The target is a transglycosylase SLT domain-containing protein from unclassified Betaproteobacteria: MHERPTMPTLMHANLAHWTIAAVGAALIAGSGEALAPADSDVALSCLPAGPPAAAPPENAAPLEPAQRILVEHLSRRFTIAAEATERMVQAAHRAAREVGLDPLLVLAVISIESRFNPIAESAMGAKGLMQIIPKYHRAKLDALGGEDSVLDPESNIMVGTRILQEYVHRTGTLEAGLQFYNGAFWDGSAQYAQKVLAERDRLEQVLRARGPI

The starting design is a 70-residue minibinder: MSLLNLFRYSLNGEEMEEFVDVYILFRGYMKEHGIEDPEEAMEEAAKTNPLIKKHAELFEEFKEEVKKAQ

The site includes the target's helical residues Lys135, Tyr136, Arg170, Thr171 and Phe180, and its loop residues Met124, Phe185 and Trp186. The binder meets them mainly through its first two helices. All structures and binding outcomes here come from computation rather than measurement.

Problem: What does Val20 to Gln, in the binder's second helix, do to the starting design?

Solution: Predicted affinity falls, so the start remains the working design. Valine rests against the target's Arg170 and Phe180, whereas the glutamine design cannot be placed reliably. A longer, polar side chain probably suits this partly nonpolar spot poorly.

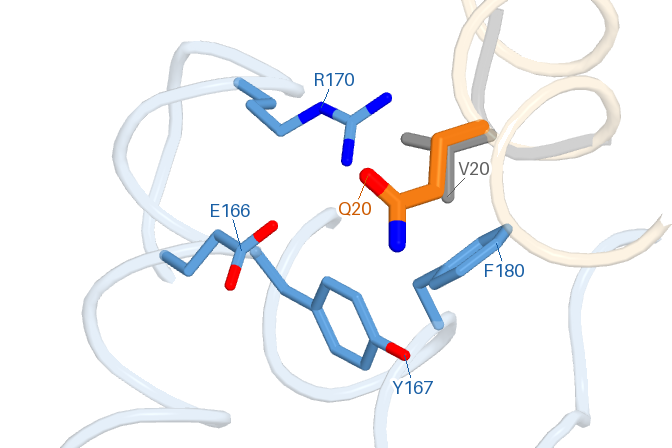
Val20 to Gln on the earlier pose, with the old side chain gray, the new one orange, and target Glu166, Tyr167, Arg170 and Phe180 blue. In every panel, a dashed line is a polar contact in that particular model; a bond that most other predictions lack is treated as absent in the text.

Problem: How does Ile24 to Trp, one turn farther along, fare?

Solution: Predicted affinity is about the same, and isoleucine stays. Either side chain touches target Thr171. The binder shifts and its Asn5 gains hydrogen bonds to the target backbone, without evident net benefit.

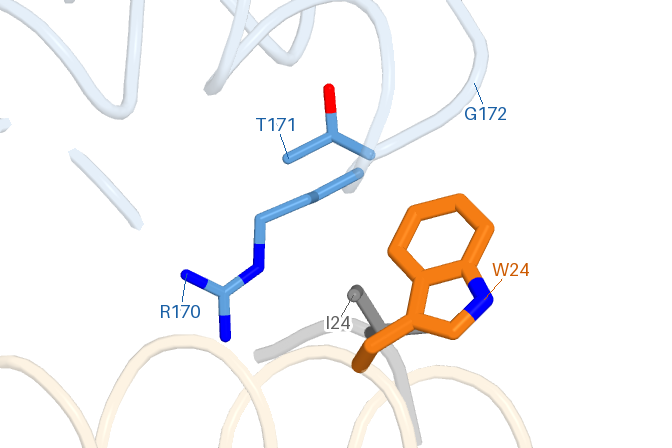
Ile24 to Trp beside target Arg170, Thr171 and Gly172.

Problem: What follows from Glu17 to Asp in the second helix?

Solution: The replacement is predicted to stabilize the complex and is kept. Both acids form a salt bridge and a backbone hydrogen bond with target Arg170, and both lie near the like-charged target Glu166. The pose moves and binder Tyr9 leaves target Ile133, but the contacts do not explain the gain.

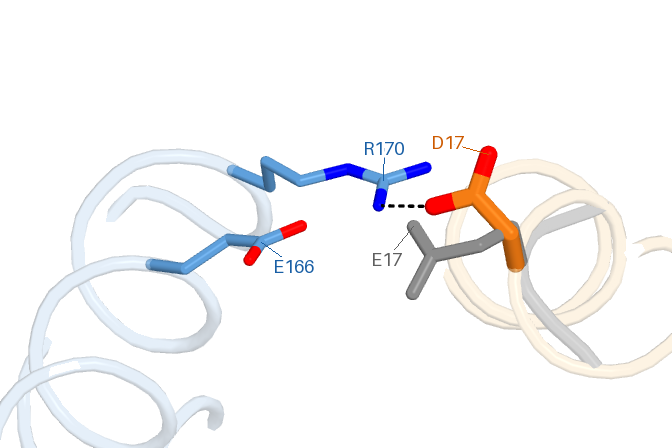
Glu17 to Asp near target Glu166 and Arg170.

Problem: With Asp17 in place, what does Ile24 to Ala do?

Solution: Predicted affinity rises, and Ala24 joins the working design. Isoleucine touches target Arg170 and Thr171, alanine only Thr171. Binder Tyr23 now reaches target Ala176, while binder Asn5 and Leu11 gain hydrogen bonds with target Trp186 and Tyr136, respectively. The small methyl group may let neighboring residues settle closer.

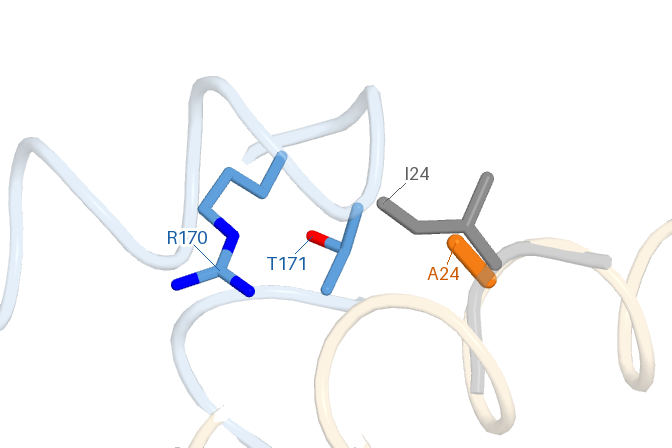
Ile24 to Ala beside target Arg170 and Thr171.

Problem: What is the effect of Met16 to His, early in the second helix?

Solution: Predicted affinity holds roughly level, so methionine stays. Histidine lies against the same target rings, Tyr136 and Phe180. Added contacts with the target's N-terminal segment bring no clear advantage.

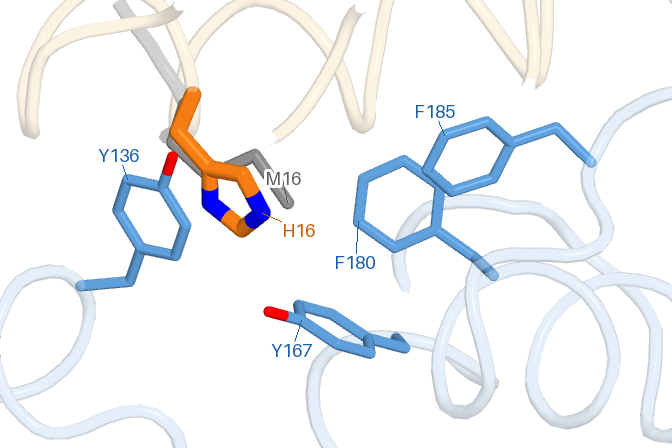
Met16 to His among target Tyr136, Tyr167, Phe180 and Phe185.

Problem: How does the design respond to Phe26 to Val, later in that helix?

Solution: There is little change in predicted affinity, and valine is not adopted. Both residues contact target Trp186, so an aromatic ring seems unnecessary here.

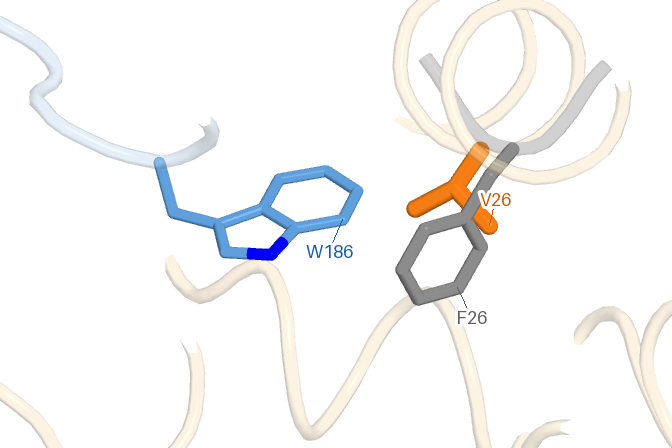
Phe26 to Val beside target Trp186.

Problem: What about Phe26 to Leu?

Solution: Leucine is predicted to stabilize the complex and is carried forward. Its partner is still target Trp186. It may fit that indole ring more comfortably than bulky phenylalanine while reaching farther than valine.

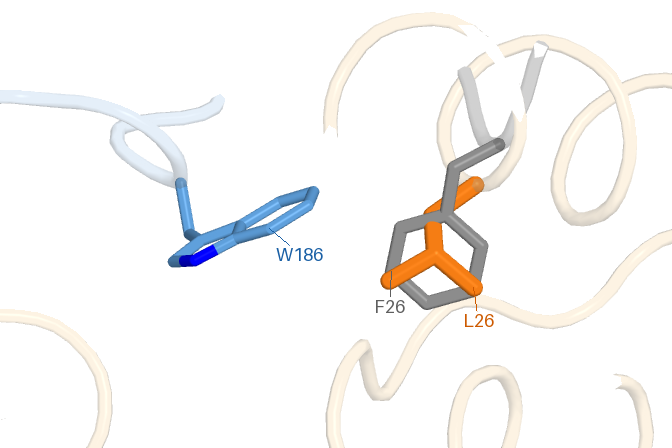
Phe26 to Leu beside target Trp186.

Problem: What happens when Leu4 to Trp and Leu6 to Lys, in the first helix, accompany Met16 to His?

Solution: Predicted affinity rises, and all three enter the working design. Leu4 meets only target Trp186, whereas the broader Trp4 also covers Phe185. Leu6 grazes target Asn14, Lys6 has no lasting partner, and His16 keeps methionine's contacts. In the shifted pose, binder Met1 meets target Met124, binder Asn5 meets target Gly183, and binder Arg8 hydrogen-bonds to the backbone of target Phe180 instead of Asn182. Extra aromatic packing is a plausible cause, but no single replacement can take the credit.

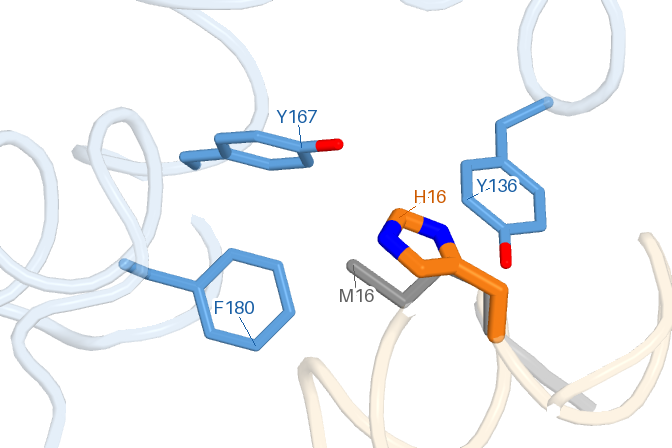
Met16 to His, one of the three replacements, near target Tyr136, Tyr167 and Phe180.

Problem: What does Asn5 to Thr do in the first helix?

Solution: Predicted affinity falls sharply, and asparagine stays. Asn5 sits against target Gly183, while the threonine design yields no trustworthy arrangement. Branching close to the backbone may crowd the target loop or weaken the binder's helix.

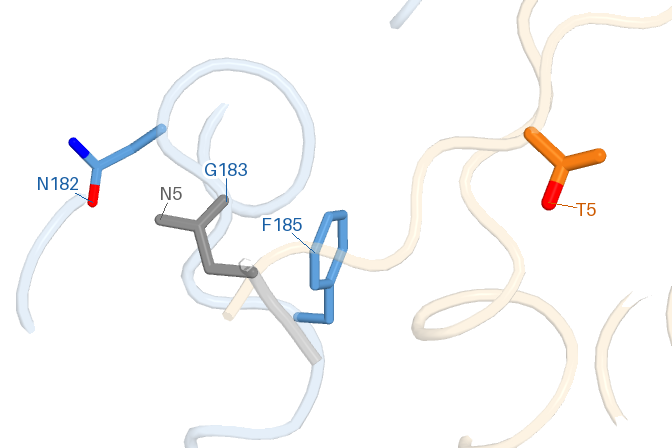
Asn5 to Thr on the earlier pose, near target Asn182, Gly183 and Phe185.

Problem: How does Asn12 to Phe, in the loop after that helix, turn out?

Solution: It is predicted to destabilize the complex and is set aside. Asparagine only brushes target Tyr136, whereas phenylalanine leans on target Lys135. The binder moves, and its Arg8, Tyr9 and Leu11 lose backbone hydrogen bonds with this target pair. Those bonds probably outweigh the new packing.

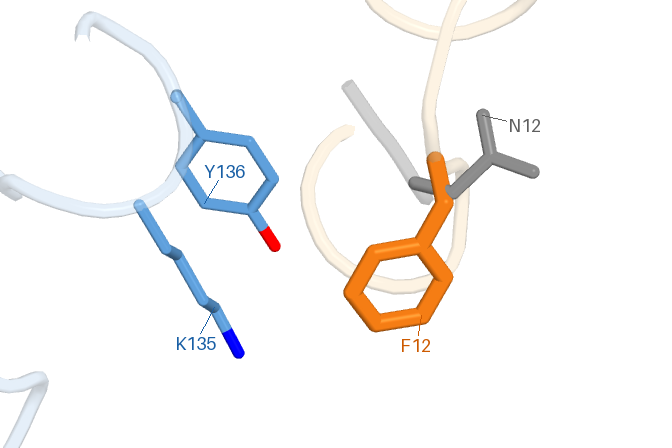
Asn12 to Phe beside target Lys135 and Tyr136.

Problem: What results from combining Trp4 to Ser, Leu11 to Ala and Arg27 to Lys, across the first two helices and their connecting loop?

Solution: Predicted affinity falls steeply, and none is kept. In the working design, Trp4 covers target Phe185 and Trp186, Leu11 makes a backbone hydrogen bond with target Tyr136, and Arg27 forms a salt bridge with target Glu175 and touches Ala176. The new design has no dependable pose. Lost nonpolar surface could matter, but the three effects cannot be separated.

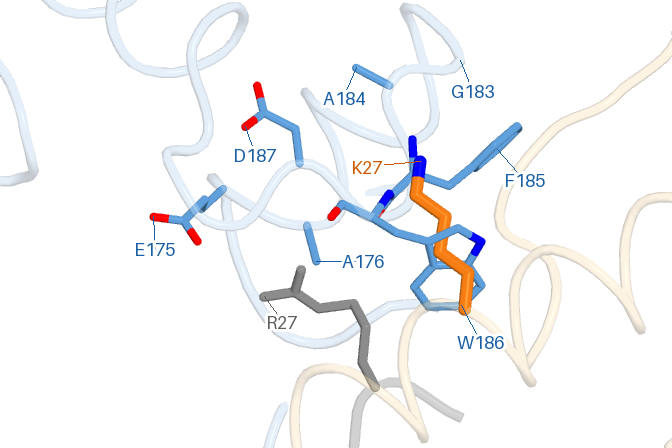
Arg27 to Lys on the earlier pose, with target residues including Glu175, Ala176, Phe185 and Trp186.

Problem: What does Asp21 to Arg do in the second helix?

Solution: Predicted affinity is essentially unchanged, and aspartate stays. The salt bridge with target Arg170 gives way to a glancing contact, while the pose shifts and binder Arg8 settles against target Phe180. This bridge appears dispensable, perhaps because binder Asp17 also pairs with that arginine.

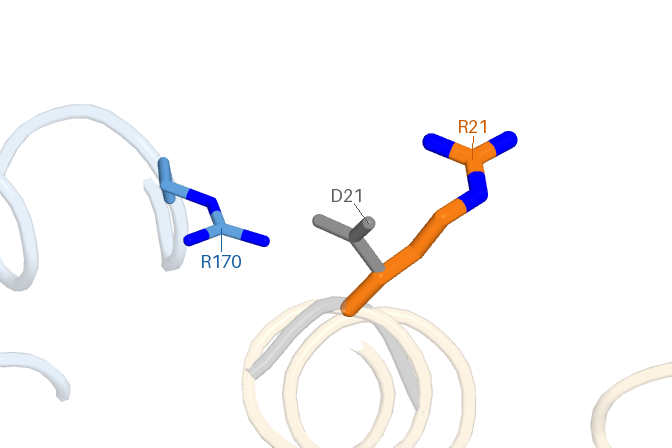
Asp21 to Arg near target Arg170.

Problem: How does Leu26 to Phe affect the present working design?

Solution: Restoring phenylalanine is predicted to destabilize the complex greatly, so leucine remains. Both touch target Trp186. The direction agrees with the earlier comparison and suggests a preference for leucine's shape, though the contacts do not explain the size of the loss.

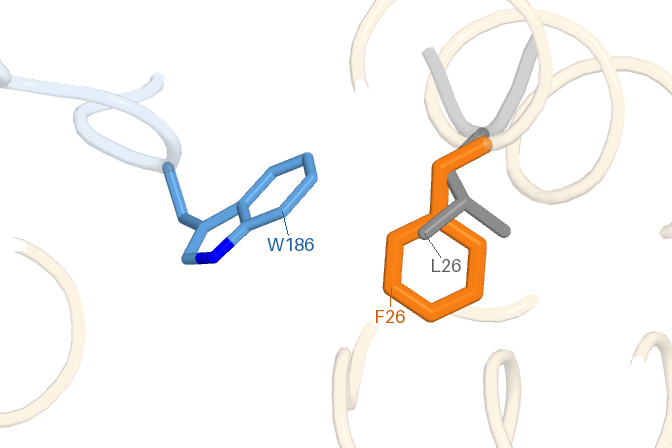
Leu26 to Phe beside target Trp186.

Problem: What comes of Val20 to Ala in the second helix?

Solution: Predicted affinity falls a long way, and valine is retained. Alanine still touches target Arg170 and Phe180 but misses Tyr167. Binder His16 also loses target Phe180, and binder Asp17 loses its salt bridge. Together with the glutamine result, this suggests that compact nonpolar bulk here supports the surrounding contacts.

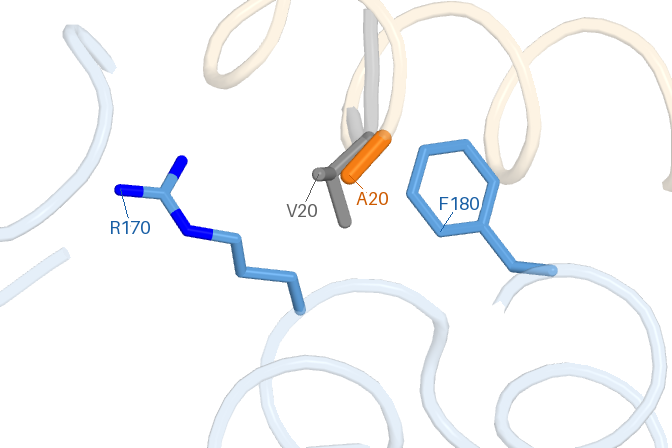
Val20 to Ala near target Arg170 and Phe180.

Problem: How does His16 to Ala, one turn earlier, fare?

Solution: Alanine is predicted to destabilize the complex, so histidine stays. Contact with target Tyr136 survives but that with Phe180 goes, while the shifted binder's Asn5 gains a hydrogen bond to the backbone of target Gly183. Methionine and histidine both span the two rings, so reach seems to matter.

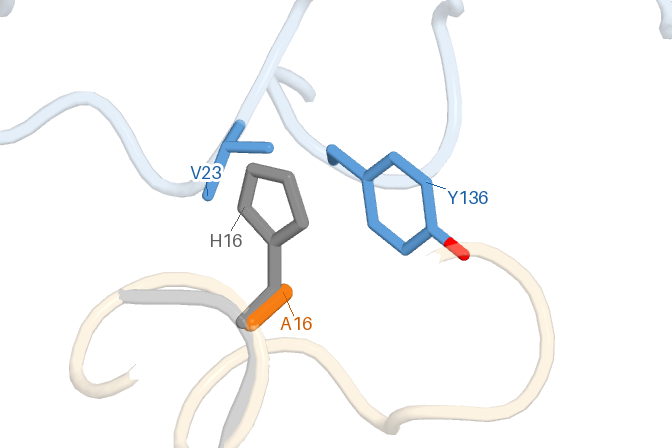
His16 to Ala with target Val23 and Tyr136.

Problem: What is the effect of Tyr23 to Phe, midway along the second helix?

Solution: Predicted affinity hardly moves, and tyrosine stays. Although the pose shifts, either ring nestles among target Thr171, Ala176, Phe180, Phe185 and Trp186. Removing the hydroxyl costs a hydrogen bond to the Phe185 backbone, which apparently contributes little.

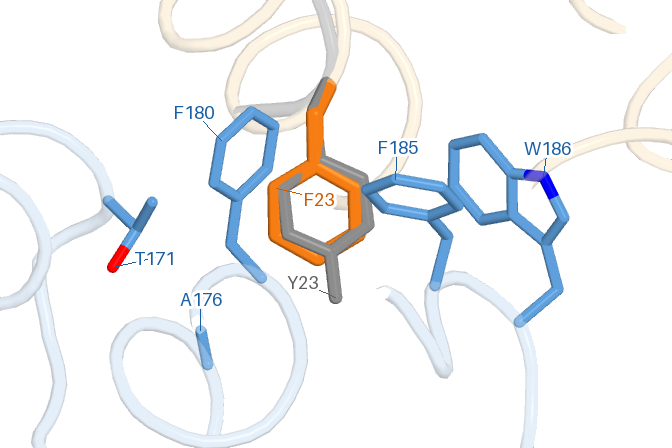
Tyr23 to Phe among target Thr171, Ala176, Phe180, Phe185 and Trp186.

The best design overall carries Trp4, Lys6, His16, Asp17, Ala24 and Leu26: MSLWNKFRYSLNGEEHDEFVDVYALLRGYMKEHGIEDPEEAMEEAAKTNPLIKKHAELFEEFKEEVKKAQ

Its predicted affinity is far above that of the start, and its interface is modelled with confidence.

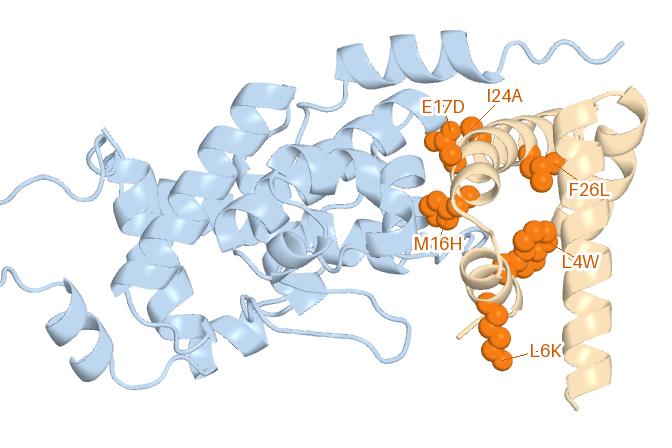
The whole final complex, with the target pale blue, the binder pale orange, and side chains that differ from the start as orange spheres.

The predictions favor a binder that covers the target's Phe180, Phe185 and Trp186 with side chains of fitting size. On the binder's second helix, that means histidine or methionine at 16, valine at 20, an aromatic ring at 23, a small alanine at 24 and leucine at 26. Aspartate is preferred to glutamate at 17, facing target Arg170, while the charge at binder position 21 matters little. Binder Trp4 and Arg27 also contact the site, although their support comes only from combined replacements.

The predictions also favor keeping binder Asn5 and the backbone hydrogen bonds to target Lys135 and Tyr136. Choices to avoid in the binder are threonine at 5, phenylalanine at 12 or 26, alanine at 16 or 20, and glutamine at 20.